The target was a cupin domain-containing protein from Bacillota.

Target sequence: MYGKGRAFTHCTLQPGCSIGFHLHENESETYYIYSGTGEFNDNGVISTVSAGDVTFTGAGEGHGLKNIGSEPLEFIALILYK

Starting antibody Fv, numbered sequentially along each chain: VH: EVHLVESGGALVKPGGSLKLSCAASGFTLSTKPSSWVRQTPDKRLEWVATILPVSGDTYYPDSVKGQFTISRDNAKNTLYLQMSSLKSEDTAMYYCSINYSLRKYYWGQGTSVTVSS VL: DVLMTQTPLSLPVSLGDQASISCKSSQSHLHSGGKIYVEWYLQKPGQSPKLLVYKTSNLASGVPDRFSGSGSGTDFTLKISRVEAEDLGTYYCFQPLKYSRAFGGGTKLEIK

Folding the sequences together gives this model.
Amino acid sequence: MYGKGRAFTHCTLQPGCSIGFHLHENESETYYIYSGTGEFNDNGVISTVSAGDVTFTGAGEGHGLKNIGSEPLEFIALILYK
Amino acid sequence: EVHLVESGGALVKPGGSLKLSCAASGFTLSTKPSSWVRQTPDKRLEWVATILPVSGDTYYPDSVKGQFTISRDNAKNTLYLQMSSLKSEDTAMYYCSINYSLRKYYWGQGTSVTVSS
Amino acid sequence: DVLMTQTPLSLPVSLGDQASISCKSSQSHLHSGGKIYVEWYLQKPGQSPKLLVYKTSNLASGVPDRFSGSGSGTDFTLKISRVEAEDLGTYYCFQPLKYSRAFGGGTKLEIK
Repeated sequence: MYGKGRAFTHCTLQPGCSIGFHLHENESETYYIYSGTGEFNDNGVISTVSAGDVTFTGAGEGHGLKNIGSEPLEFIALILYK
Repeated sequence: EVHLVESGGALVKPGGSLKLSCAASGFTLSTKPSSWVRQTPDKRLEWVATILPVSGDTYYPDSVKGQFTISRDNAKNTLYLQMSSLKSEDTAMYYCSINYSLRKYYWGQGTSVTVSS
Repeated sequence: DVLMTQTPLSLPVSLGDQASISCKSSQSHLHSGGKIYVEWYLQKPGQSPKLLVYKTSNLASGVPDRFSGSGSGTDFTLKISRVEAEDLGTYYCFQPLKYSRAFGGGTKLEIK
């Protein structure tokens, strides 16, 4: 990542599994949703995400993601430093 | 094609009850955060209920808590608002509003509720 | 419950003017430490509200770039750089939190 970030990873959430709401400090996190259906918590605002959706969470913001579908939720996580 | 049709609005007497429906087509309603919003005759907009995807957790403002109930029938792909103890201040156009995706919301055309003696 | 205080209630303009609408939230951030965001809607007579701006500053699909949203903390602003006839109607700010969703009182953008 040339010191510009710390993650560019393929992630999988099994049905009913989640990443709990958490804050990012001095970094951003982007999710690119590859497949499945998720419930995305964006600073308390709830939206549904599916294939092709891109989320962005900046420094000082928080987010969470839950698999609300019956199939694995597959996504790419990118974390970049501020 | 996404389509939302509200129905069930009527003229009712104070103290009466009414159940509104919002029939959805073109998508699965149970995977979307779904809300009822009303617009009073003075054009003020007021959120009155939300139901979350799958879990079915519900939220209401204090003004209608205990008076209104949001529910969803997944087999019929339909959102409901049960209203009880209706008062003149509940007179409004009632819309369903669906958070379809991160950047896209759908609203129905509304159904009219009038509470009058 | 969160309150959204919107000003002005009526905004008379000439076509081509800049317009600015303010919205103030009774809360500055979530209990969890996340930021409060707002949405902006336009409602024309006989129509349901249409989303213009989400997450304070992002334009919804198909919204012209003469619209801009900004703000942080408790203070939020919608600006129109050059008002056109199709921009006339009533504007609402909205806080879309799952626990407490609240509209501002509305701003009628009208000629003169």

All structures and binding outcomes here came from computational prediction, and none was measured.

The first mutant, heavy-chain P33I+V54A, was predicted to bind more tightly than the starting design and became the incumbent. In CDR-H1, P33 had rested against target I46. I33 reached both I46 and S47, and its backbone hydrogen-bonded to target T48. Proline has no amide hydrogen to donate, so replacing it plausibly opened up this bond. In CDR-H2, A54 kept the contact that valine had made with target I68. Heavy-chain N99 and L102 also gained bonds to target T48, while earlier bonds from heavy-chain T31 and N99 disappeared. The contacts pointed to position 33, although neither substitution was tested alone.

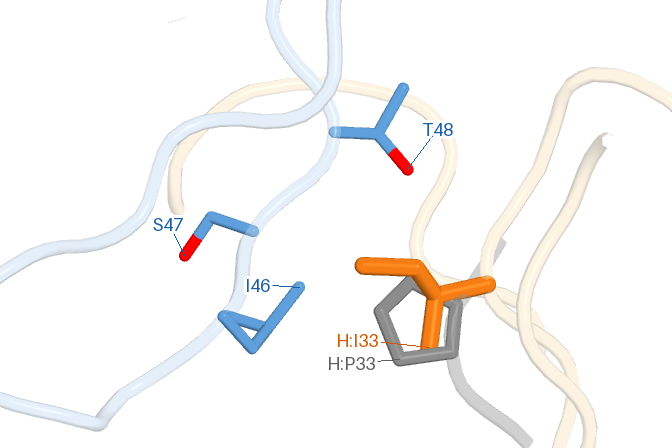
Heavy-chain P33I beside target I46, S47 and T48, with the old side chain in gray, the new one in orange and target residues in blue. Throughout, dashed lines are the polar contacts of just the one model drawn; the text goes by what most predictions agree on, which may be fewer bonds.

Heavy-chain S30R with light-chain K98Q ranked worse than the incumbent. S30 had made no lasting contact, whereas R30 hydrogen-bonded to the backbone of target I68. In CDR-L3, Q98 still lay against target I46 but lacked the main-chain bond that K98 had made with target G44. The salt bridge from light-chain K55 to target E61 also broke. These losses may have outweighed the new bond.

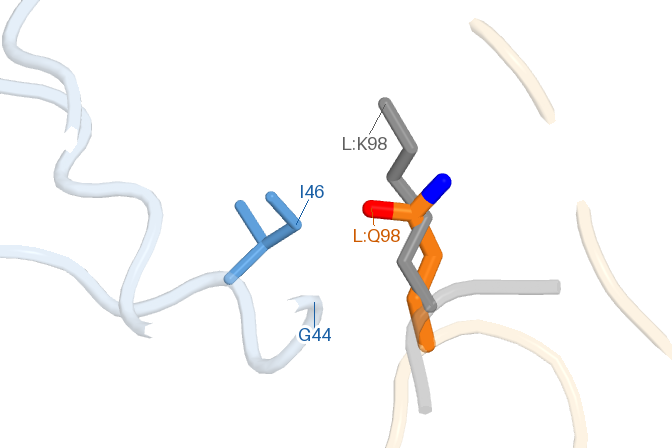
Light-chain K98Q with target G44 and I46.

Computed binding was essentially unchanged by heavy-chain T31I+K32R+P53S, so the incumbent stayed. T31 and K32 in CDR-H1 had only grazed the target. I31 now settled against target T37 and I68, and R32 bonded to T37 and leaned on T48. In CDR-H2, S53 retained proline's contact with target I68 and added hydrogen bonds to E39. Contacts with target T55, N43 and E61 were lost elsewhere, which may have cancelled the local gains.

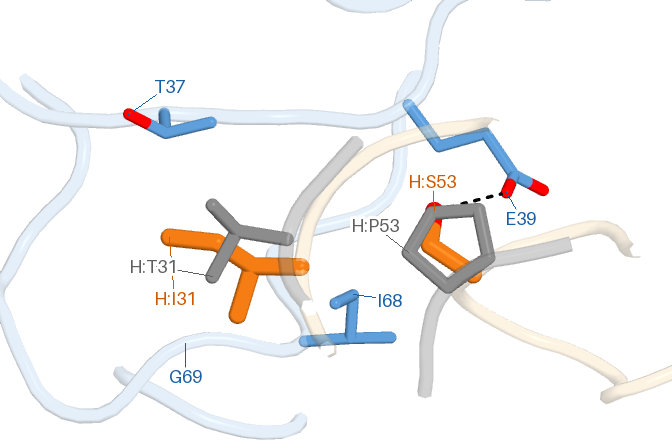
Heavy-chain T31I+P53S near target T37, E39, I68 and G69.

Combining heavy-chain L52V+Y100N with light-chain Y37K was expected to reduce affinity sharply. In CDR-L1, Y37 had lain against target N43 and hydrogen-bonded to E61, while K37 formed a salt bridge with E61. The shorter V52 lost leucine's faint contacts, and N100 remained marginal. The antibody also shifted, losing backbone bonds from heavy-chain I33 and L102 to target T48. A well-matched charge pair apparently could not compensate for that disruption.

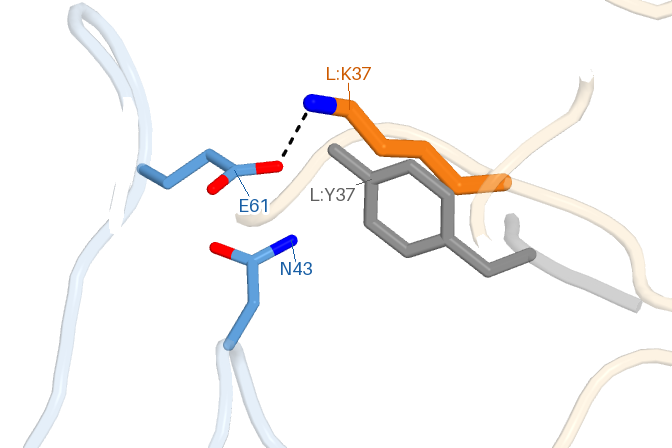
Light-chain Y37K with target N43 and E61.

Heavy-chain K32R+N99Q with light-chain G33N came out behind in the prediction. In CDR-H3, Q99 lay against target S47 and still bonded to the backbone of T48, but the bond from its own backbone to T48 was gone. R32 only brushed the target, as did N33 in CDR-L1. Neighboring light-chain H31 and S32 actually gained contacts, so the interface offered no clear explanation for the decline.

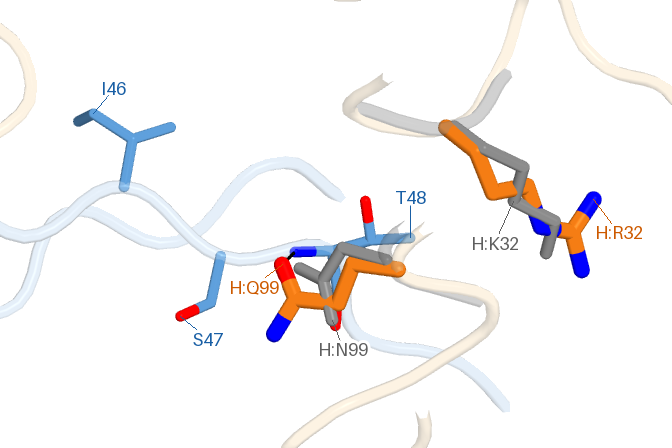
Heavy-chain K32R+N99Q alongside target I46, S47 and T48.

Computed binding went down steeply for heavy-chain K32S with light-chain L97T. Position 32 stayed at the fringe of target T48. In CDR-L3, L97 had covered target G44, which the shorter threonine scarcely reached. Heavy-chain I33 and N99 also lost hydrogen bonds to target T48. Since the direct changes were modest, the cost may have come from an indirect disturbance of the heavy-chain loops.

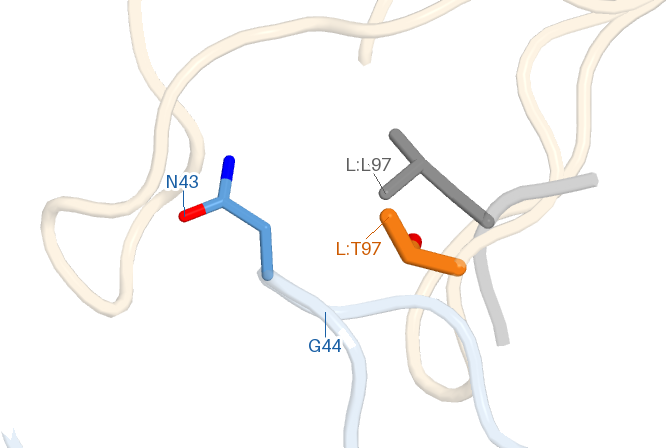
Light-chain L97T next to target N43 and G44.

The heavy-chain mutant I33P+N99R+S101T was predicted to bind more weakly. Restoring proline left position 33 touching target I46, without its S47 contact or backbone bond to T48. R99 rested on target S47 but gave up asparagine's bonds to T48, and T101 remained peripheral. Heavy-chain L102 lost its bonds to target T48 and D53 as well. This fitted the proposed value of a free amide at position 33, though the CDR-H3 substitutions could also have contributed.

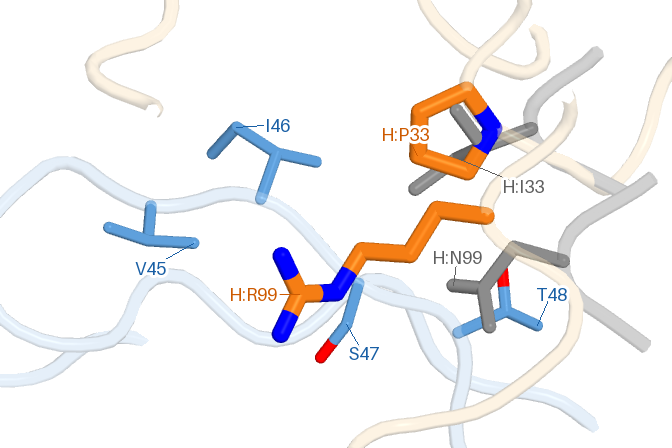
Heavy-chain I33P+N99R along target V45, I46, S47 and T48.

Light-chain K55S+P96S+R101D ranked far worse than the incumbent. K55 in CDR-L2 had formed salt bridges with target D42 and E61, and the short, neutral serine made no stable contact. In CDR-L3, S96 retained little of proline's packing against target V45, and D101 lost arginine's slight contact with target I46. Removing a positive charge from the acidic patch was a likely cost, but it was not isolated.

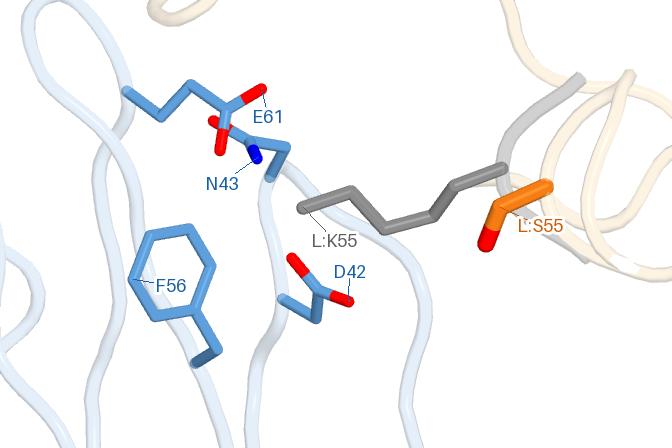
Light-chain K55S with target D42, N43, F56 and E61.

A large drop in predicted affinity followed heavy-chain L102E with light-chain Y37S+K98R. L102 in CDR-H3 had nestled against target V49, D53 and T55 while its backbone bonded to T48 and D53. E102 kept none of this and, in a shifted pose, sat near the like charge of target D42. S37 gave up tyrosine's contacts with target N43 and E61, whereas R98 behaved much like lysine. Lost packing and charge repulsion were both plausible causes.

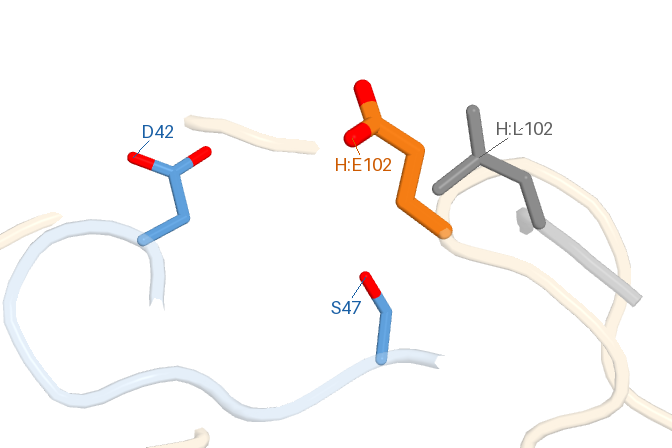
Heavy-chain L102E near target D42 and S47, with the old binder superimposed on the new pose.

Heavy-chain Y100N+L102F with light-chain L97E came out far behind in the prediction. In the incumbent, Y100 had skimmed target T48 and S50, L102 had lain over V49, D53 and T55, and L97 had covered G44. The mutant could not be placed reliably on the target, so there were no new contacts to interpret. Phenylalanine might have been too bulky for the leucine site, but that remained conjecture.

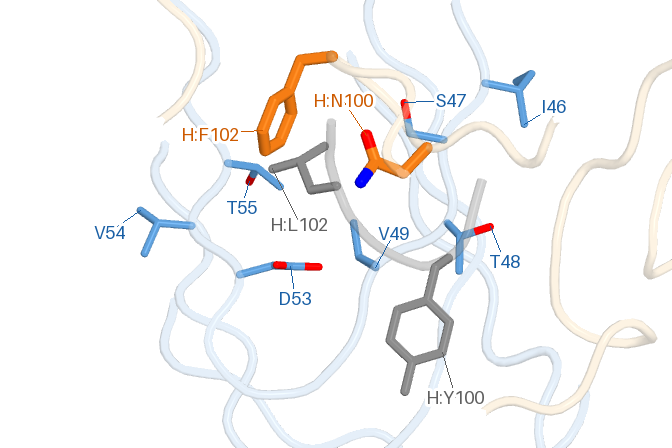
Heavy-chain Y100N+L102F superimposed on the earlier design's pose, near target I46 to V49 and D53 to T55.

With heavy-chain L52Y+Y100R+S101D, computed binding fell a long way. Y52 in CDR-H2 made fuller contact with target I46 than leucine had, and R100, like tyrosine before it, hardly engaged the target. S101 had been only loosely in touch, while D101 hydrogen-bonded to target S50 but brought its carboxylate close to target D53. Repulsion there may have outweighed the gains, and the tyrosine at position 100 may have mattered for loop shape.

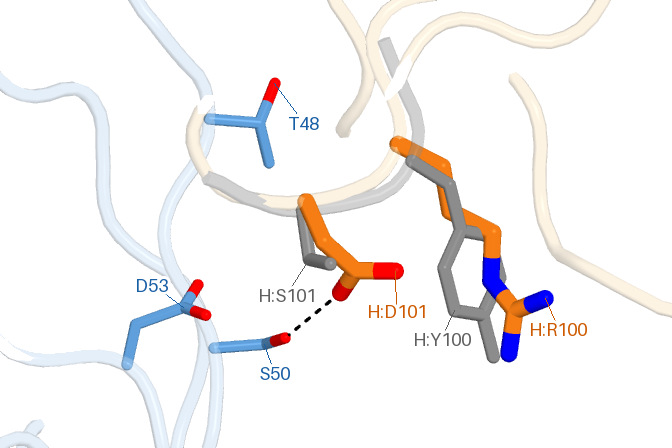
Heavy-chain Y100R+S101D with target T48, S50 and D53.

Heavy-chain P53W+L102S was predicted to bind much more weakly. P53 had rested on target I68, but tryptophan found no lasting contact despite its size. S102 merely grazed target S47, losing leucine's packing and backbone bonds, and heavy-chain I33 and N99 let go of target T48. Serine can make the same backbone bonds as leucine, so their loss suggested that the leucine side chain had helped hold the loop in position.

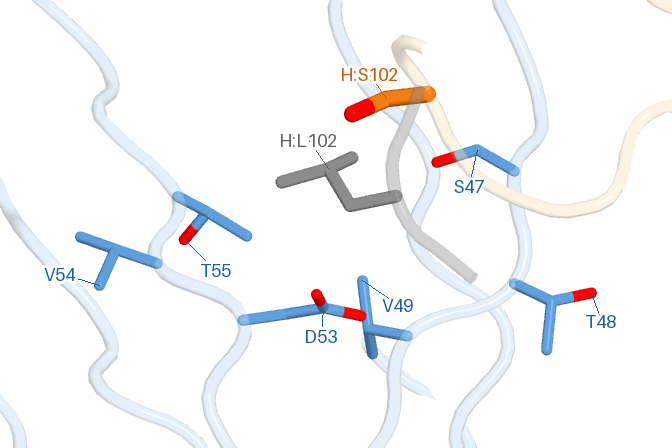
Heavy-chain L102S beside target S47 to V49 and D53 to T55.

Heavy-chain K32R+N99Q with light-chain K98Q was expected to enhance affinity and became the new incumbent. Where K32 had hardly reached target T48, R32 lay against T37 and T48 and hydrogen-bonded to T37 and S50, a span suited to its broad guanidinium group. Q99 preserved asparagine's bonds to target T48 and added packing against S47 and T48. Q98 stayed on target I46 but lost the backbone bond to G44.

Each of these substitutions had already appeared in a mutant that ranked worse. Alongside light-chain G33N, the same heavy-chain pair had engaged the target less fully, which suggested that its value depended on the light-chain context.

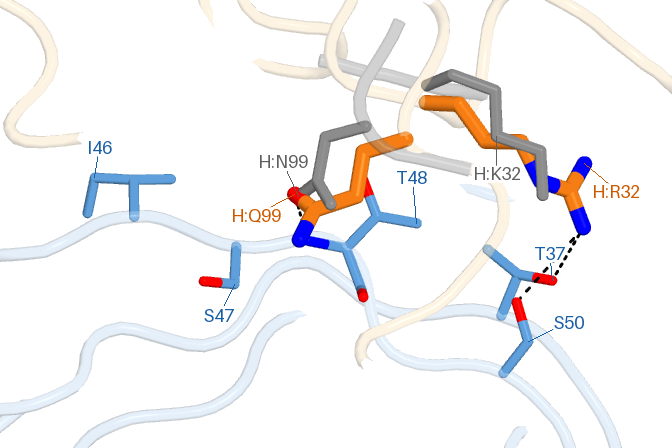
Heavy-chain K32R+N99Q with target T37, I46, S47, T48 and S50.

Adding heavy-chain T31I+P53S left the ranking about level, and the pair was not kept. I31 extended threonine's contact with target I68 to T37. S53 replaced proline's packing against target E39 with hydrogen bonds, while heavy-chain R32 lost its bond to target S50. Polar groups must shed water to bond with each other, which may explain why the new bonds brought no net benefit.

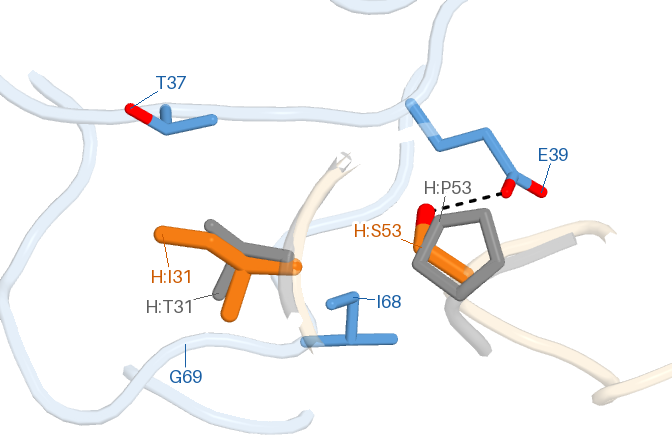
Heavy-chain T31I+P53S beside target T37, E39, I68 and G69.

Computed binding went up for heavy-chain T31I with light-chain L97S, and both were carried forward. I31 again spanned target T37 and I68, offering more nonpolar surface than threonine. S97 lay against target V45, as L97 had in the incumbent, while light-chain K35 lost its contacts with target N43. The added packing may have helped, but I31 had also appeared in mutants that ranked level, both containing heavy-chain P53S. The credit therefore could not be assigned to either substitution alone.

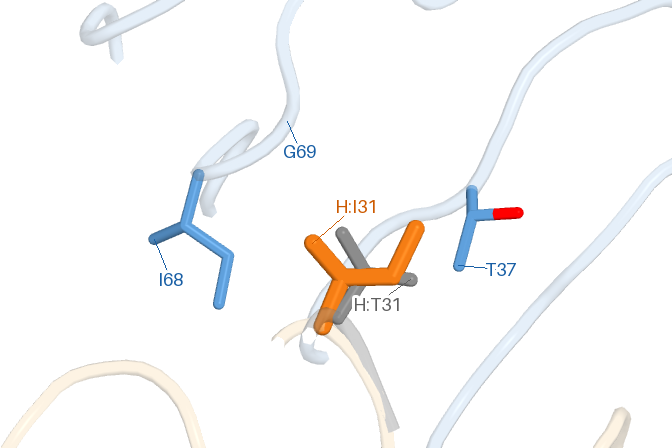
Heavy-chain T31I with target T37, I68 and G69.

That mutant was the best design overall, ranking far better than the start and having a confidently predicted interface. It carried heavy-chain T31I+K32R+P33I+V54A+N99Q and light-chain L97S+K98Q.

Final sequence: VH: EVHLVESGGALVKPGGSLKLSCAASGFTLSIRISSWVRQTPDKRLEWVATILPASGDTYYPDSVKGQFTISRDNAKNTLYLQMSSLKSEDTAMYYCSIQYSLRKYYWGQGTSVTVSS VL: DVLMTQTPLSLPVSLGDQASISCKSSQSHLHSGGKIYVEWYLQKPGQSPKLLVYKTSNLASGVPDRFSGSGSGTDFTLKISRVEAEDLGTYYCFQPSQYSRAFGGGTKLEIK

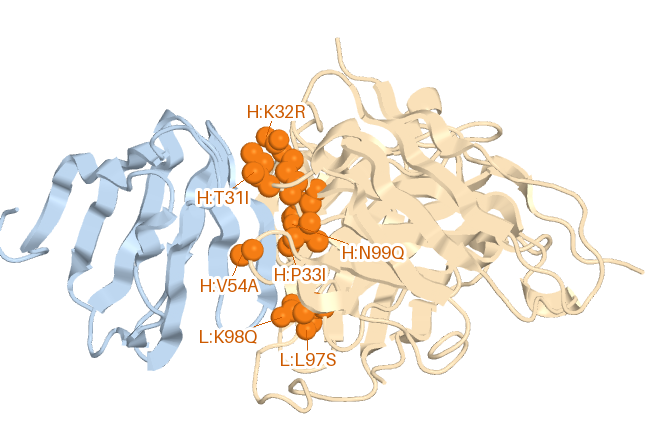
The whole final complex, with the target in pale blue, the binder in pale orange and side chains that differ from the start as orange spheres.

The predictions favored a binder that hydrogen-bonded along the target strand from I46 to S50, especially at T48. Heavy-chain I33 and Q99 supplied backbone bonds and packing there, R32 bridged target T37 and S50, and L102 offered a medium-sized aliphatic side chain to target V49. Nonpolar heavy-chain I31, P53 and A54 gathered around target I68. The target's acidic residues were met by positive charges, with heavy-chain R103 at D53, light-chain K55 at D42 and light-chain K35 at E61. Aromatic light-chain Y37 and polar light-chain S97 and Q98 covered target D42 to I46.

The predictions disfavored proline at heavy-chain position 33, acidic residues at heavy-chain positions 101 and 102, and replacement of heavy-chain L52, Y100 or L102 or of light-chain Y37 or K55. Because every substitution was tested in company, these preferences were inferences from combinations, best supported where different replacements gave the same result, as at heavy-chain L102.